A nanobody against a DUF1878 family protein

The surface that the binder covers in this study is made of several stretches of helix and the loop segments beside them. It belongs to a DUF1878 family protein from Bacillaceae, and the sequence used may be just one domain of that protein. The binder is a nanobody, a single antibody domain with three variable loops, CDR1, CDR2 and CDR3, on a supporting framework.

Target sequence: MDEEWRERIERLEFHQKLLMELIEEKHPFYRLIIKRKITEKEMSKLYSLCAVLERKLAEERKQGMVYHGELLDEFIGELNPKLNPEETIMALKKQGLYIDLVTVLQDRIRERRIGGND

Starting nanobody sequence: QVQLVETGGGSVQAGDSLTLSCAASERSIDKYILGWYRQVPGKEREPVAALRGKKDNKNYADSVEGRFTISRDNAKNTMYLRMSSLKPEDTAVYYCAAIHRRDVTFEMKYWGQGTQVTVSS

Residues are numbered sequentially along each chain, without an antibody numbering scheme. All structures and binding effects here, however believable, are computed and have not been measured. Each variant is compared with the baseline, meaning the best design up to that point. The starting nanobody is the first baseline, and the calculation cannot place it on the target with any certainty.

What happens with lysine in place of Arg102, in the binder's CDR3?

Result: The substitution is predicted to be tolerated, with no real gain or loss. Both side chains are long and positively charged, and the binder's position remains uncertain. The baseline stays.

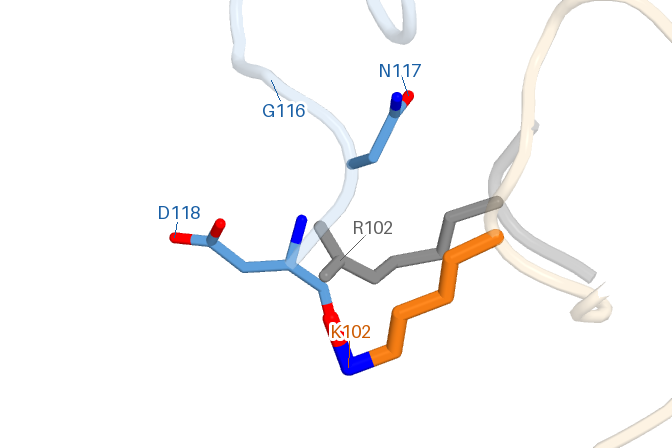
Lysine in place of Arg102, with the old side chain gray, the new one orange, and target residues Gly116, Asn117 and Asp118 blue. The close-ups each come from a single predicted structure, whose polar contacts are dashed; the text goes by what most predictions agree on, which may be fewer bonds.

How does the binder fare with proline in place of Ser28, in CDR1?

Result: It comes out level in the prediction and is not kept. Proline restricts the backbone and can stiffen a loop, but no dependable placement emerges.

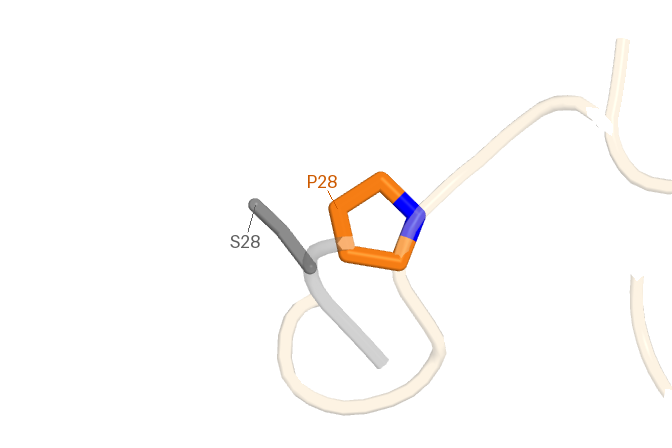
Proline in place of Ser28, with no target residue near enough to draw.

What about aspartate in place of Arg52, in CDR2, together with alanine in place of Val104, in CDR3?

Result: The pair is disfavored by the calculation and dropped. One substitution reverses a charge and the other shrinks a nonpolar side chain. With no reliable model of the complex before or after, neither can be singled out.

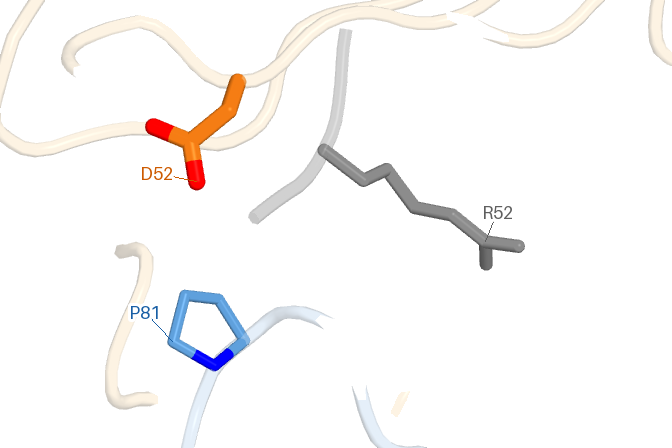
Aspartate in place of Arg52 near target Pro81, with the old binder laid onto the new pose.

What is the effect of phenylalanine in place of Gly53, in CDR2?

Result: This is predicted to be harmful, so glycine stays. Glycine permits backbone shapes that other residues resist, and a large ring might strain the loop, but there are no trustworthy contacts to check that idea against.

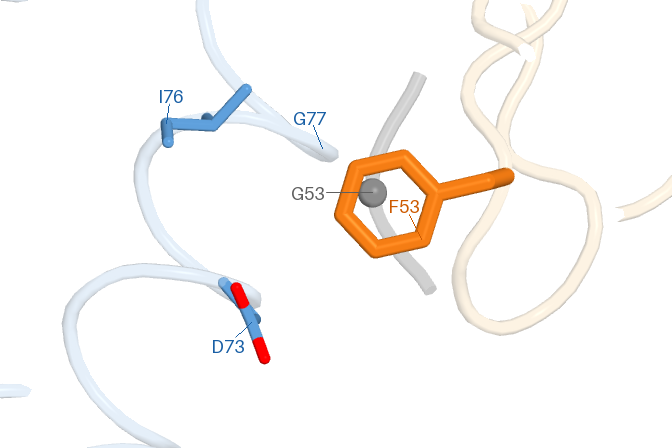
Phenylalanine in place of Gly53, with target Asp73, Ile76 and Gly77.

What does tyrosine in place of Phe106, in CDR3, do?

Result: The calculation neither favors nor disfavors it. Adding a hydroxyl to the ring leaves the docking unresolved, and the baseline is unchanged.

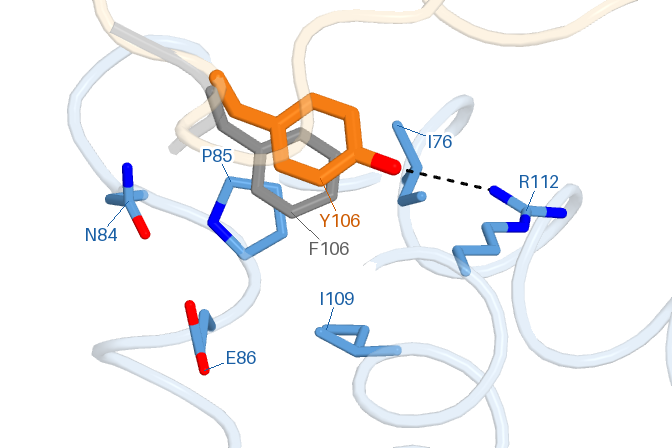
Tyrosine in place of Phe106, with target Ile76, Asn84, Pro85, Glu86, Ile109 and Arg112.

How does CDR3 take glycine in place of Arg101 along with threonine in place of Phe106?

Result: The variant comes out behind in the prediction and is set aside. It gives up a positive charge and an aromatic ring at once, and since its placement is also uncertain, contacts cannot say which loss matters.

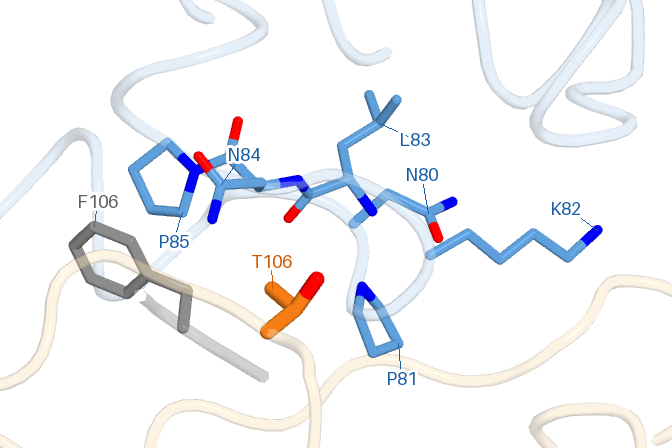
Threonine in place of Phe106, with target residues Asn80 through Pro85 and the old binder laid onto the new pose.

What follows from tryptophan in place of Phe106, in CDR3?

Result: The substitution is strongly favored by the calculation and becomes the baseline. For the first time the binder settles into a credible position, with Trp106 lying against the target's Ile76, Pro85, Glu86 and Ile109. The isoleucines and proline offer a nonpolar surface, to which the glutamate's carbon stem can add. Tryptophan's double ring probably covers this patch more fully than the single ring of phenylalanine or tyrosine, giving the binder an anchor.

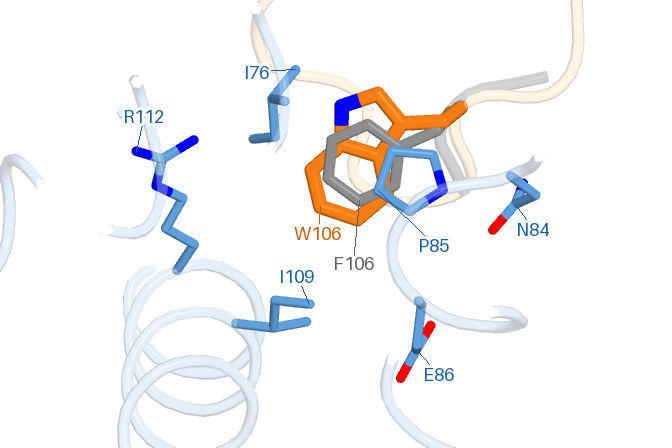
Tryptophan in place of Phe106, with target Ile76, Asn84, Pro85, Glu86, Ile109 and Arg112.

What happens nearby in CDR3 with threonine in place of Val104?

Result: This is predicted to be advantageous, and it joins Trp106 in the baseline. Valine rests against the target's Arg112 and Arg113, both on a helix. Threonine keeps those contacts and adds hydrogen bonding to Arg113 through both its side chain and the backbone. The two residues have nearly the same shape, but threonine carries a hydroxyl where valine has a methyl group. The likely benefit is a polar partner for the arginine at no cost in fit.

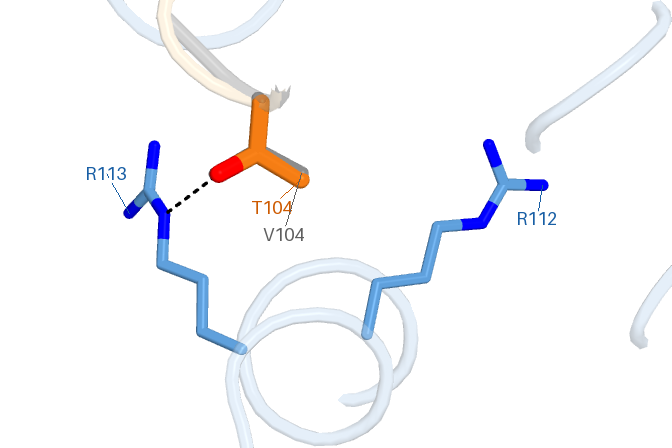
Threonine in place of Val104, with target Arg112 and Arg113.

How does the design respond to serine in place of both Arg52 and Asn57, in CDR2?

Result: The combination is predicted to be damaging and is not adopted. Arg52 touches the target's Ile76 and Leu79 and hydrogen bonds to the backbone of Leu79, Asn80 and Leu83, in a loop. The much shorter Ser52 bonds to the backbone of Ile76 and Gly77 instead. Ser57 preserves what asparagine does, touching target Gly77 and hydrogen bonding to Glu78. Elsewhere, the binder's Asp62 loses contact with target Lys41. Losing the arginine's hold on the loop seems the likeliest cause, although the substitutions are not tested separately.

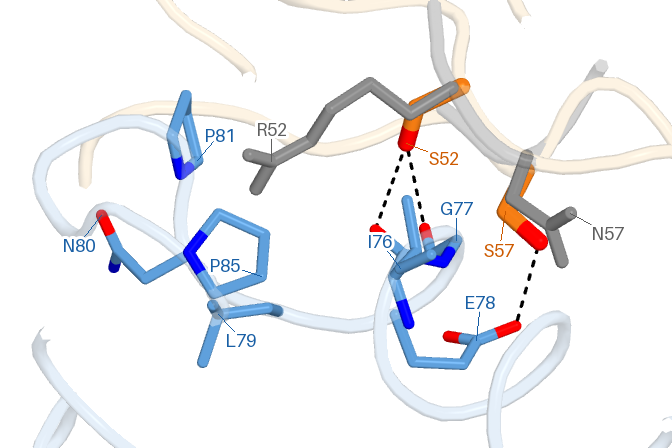
Serines in place of Arg52 and Asn57, with target residues Ile76 through Pro81 and Pro85.

What about alanine in place of Lys58 with valine in place of Asn59, also in CDR2?

Result: This variant comes out ahead in the prediction, and both substitutions enter the baseline. Position 58 has no lasting contact with the target as either lysine or alanine. Asn59 lies against target Glu78, while Val59 touches both Glu78 and Pro81. A small nonpolar side chain suits a proline ring, which could explain the gain, but an indirect contribution from removing the lysine cannot be excluded.

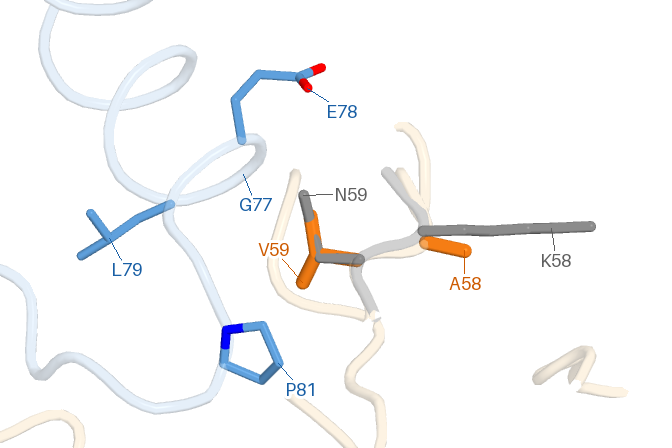
Valine in place of Asn59 and alanine in place of Lys58, with target Gly77, Glu78, Leu79 and Pro81.

What comes of histidine in place of Lys54, in CDR2, plus valine in place of Glu107, in CDR3?

Result: Together they are predicted to be harmless but no improvement, so the baseline holds. Lys54 touches target Asp73 and forms a salt bridge with it, whereas histidine, usually uncharged, keeps only the touch. Glu107 hydrogen bonds to target Asn84, which valine merely grazes. These polar links may be worth little, perhaps because water can readily replace them.

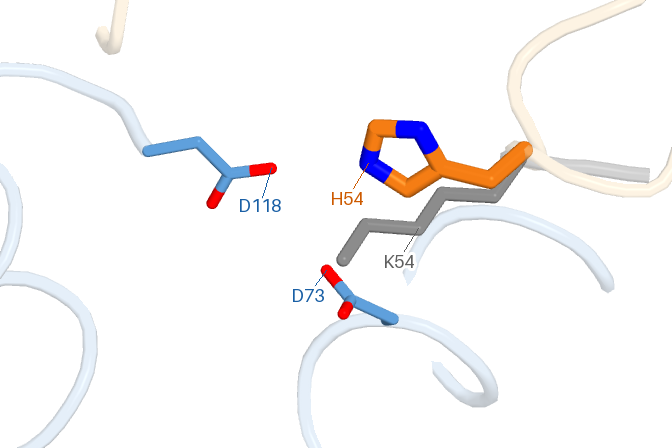
Histidine in place of Lys54, with target Asp73 and Asp118.

And histidine in place of Lys54 by itself?

Result: The prediction puts it level with the baseline, and lysine is retained. Here His54 has no persistent contact with the target at all. The salt bridge to target Asp73 therefore appears dispensable, a reminder that an attractive contact in a model need not contribute much.

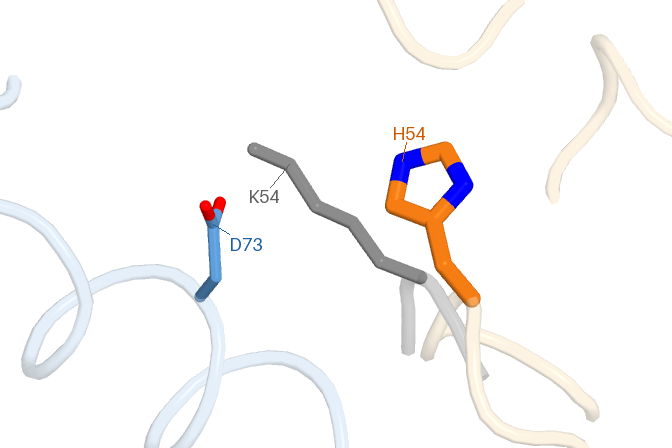
Histidine in place of Lys54, with target Asp73.

What does arginine in place of Lys55, in CDR2, change?

Result: It is predicted to be tolerated, without benefit, and is not carried forward. The positive charge is conserved, and neither side chain engages the target consistently.

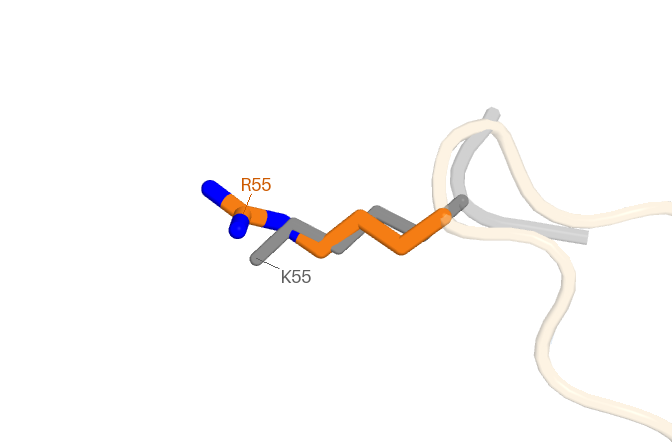
Arginine in place of Lys55, with no target residue close enough to show.

How does leucine in place of Ile29, in CDR1, compare?

Result: The calculation shows no preference, so isoleucine remains. The two are nonpolar residues of equal size, and neither makes regular contact with the target.

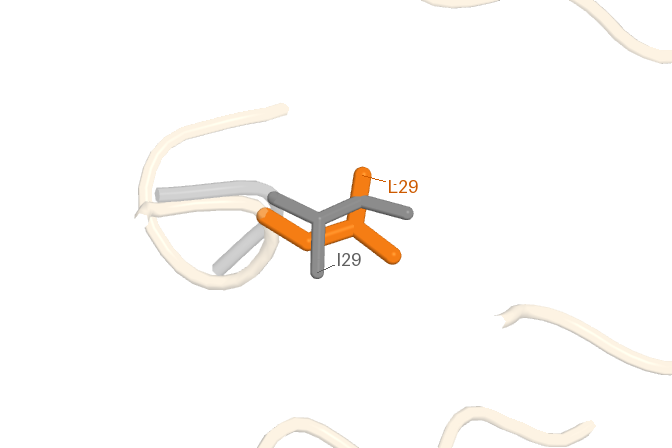
Leucine in place of Ile29, with no target residue within drawing range.

What if proline in place of Ser28, in CDR1, is combined with arginine in place of Lys55, in CDR2?

Result: The pair comes out even in the prediction and is left out. Neither position holds on to the target before or after. The binder's Arg52 gains a hydrogen bond to the backbone of target Pro81, but this brings no evident advantage.

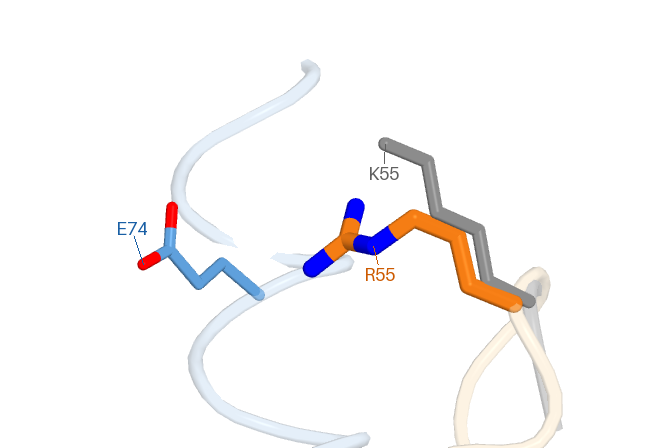
Arginine in place of Lys55, with target Glu74.

What is the effect of glutamate in place of Thr104, in CDR3?

Result: It is predicted to be very damaging, and threonine stays. Glutamate still lies against target Arg112 and Arg113 and keeps the backbone hydrogen bond to Arg113, but the side-chain hydrogen bond disappears. A negative charge beside arginines looks promising, yet no salt bridge forms. Valine also lacks that side-chain bond and trails by less, so its loss may be only part of the explanation. Glutamate is perhaps too long for the site and pays to shed water without pairing its charge.

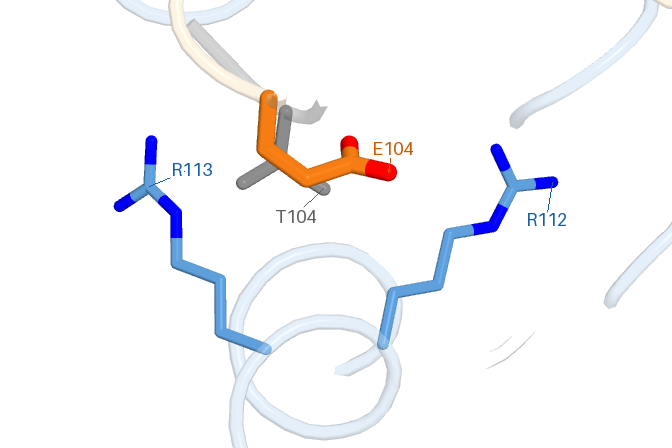
Glutamate in place of Thr104, with target Arg112 and Arg113.

How does the binder do with proline in place of Ser28, in CDR1, and phenylalanine in place of Trp106, in CDR3?

Result: The variant is disfavored by the calculation and discarded. Position 28 stays clear of the target, and proline there has made no apparent difference before, which points toward position 106. Phenylalanine touches the same target residues as tryptophan, Ile76, Pro85, Glu86 and Ile109, but the backbone hydrogen bond that Trp106 makes to target Asn84 in this baseline is gone. The smaller ring probably fills the patch less well and seats the loop less firmly.

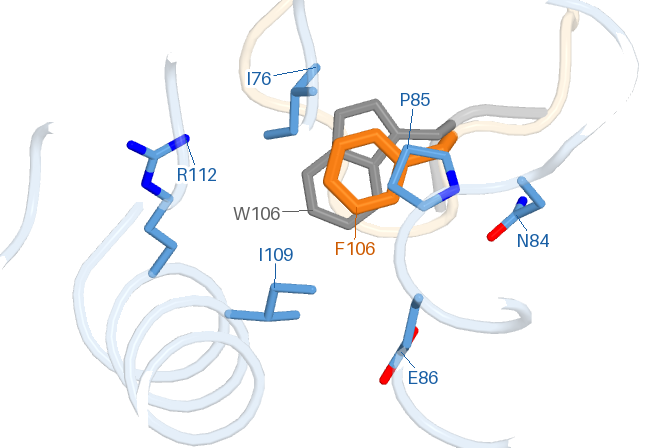
Phenylalanine in place of Trp106, with target Ile76, Asn84, Pro85, Glu86, Ile109 and Arg112.

What happens with valine in place of Trp106, in CDR3?

Result: It comes out far behind in the prediction, and tryptophan is kept. The calculation can no longer place the binder reliably, so neither the contacts with the nonpolar patch nor the bond to target Asn84 can be counted on. Being hydrophobic is evidently not enough, and the site seems to need a broad ring.

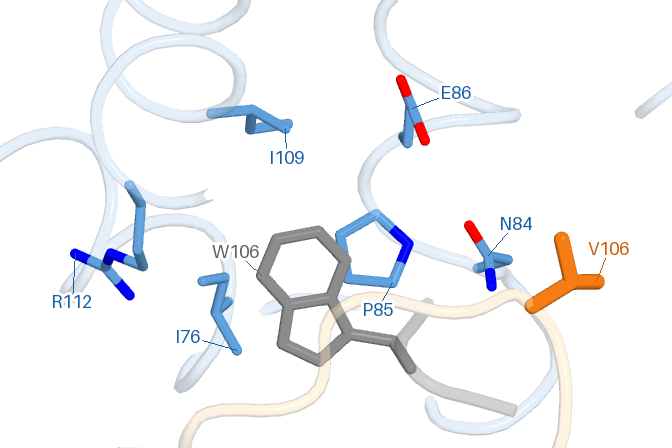
Valine in place of Trp106, laid onto the earlier design's pose, with target Ile76, Asn84, Pro85, Glu86, Ile109 and Arg112.

The best design overall carries Ala58, Val59, Thr104 and Trp106. It comes out far ahead of the starting nanobody in the prediction, and its modelled interface is moderately confident.

Final nanobody sequence: QVQLVETGGGSVQAGDSLTLSCAASERSIDKYILGWYRQVPGKEREPVAALRGKKDNAVYADSVEGRFTISRDNAKNTMYLRMSSLKPEDTAVYYCAAIHRRDTTWEMKYWGQGTQVTVSS

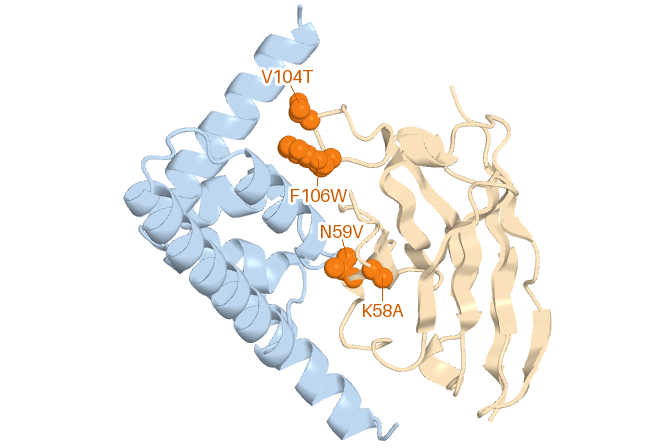
The whole final complex, with the target pale blue, the binder pale orange, and the side chains that differ from the start as orange spheres.

For this target, the predictions favor above all a large aromatic side chain, tryptophan, at binder position 106, covering target Ile76, Pro85, Glu86 and Ile109. At 104 they favor a compact hydrogen-bonding residue, threonine, against target Arg112 and Arg113. Between these positions, the binder's Thr105 joins Trp106 in backbone hydrogen bonding to target Asn84. In CDR2, the evidence comes from paired substitutions and suggests keeping the long Arg52, which bonds to the target's loop backbone, and placing valine at 59 against target Glu78 and Pro81, with alanine at 58.

The binder's framework also takes part in the model, although no variant tests it. Pro47 rests on target Pro81 and Lys82, Asp62 meets target Thr39 and Glu42 and forms a salt bridge with Lys41, and Glu65 pairs with target Lys45.

The predictions are largely indifferent to the substitutions tried at binder positions 28, 29, 54, 55 and 107. They argue against smaller side chains at 106, glutamate at 104, probably shortening Arg52 and, less certainly, a bulky residue at 53.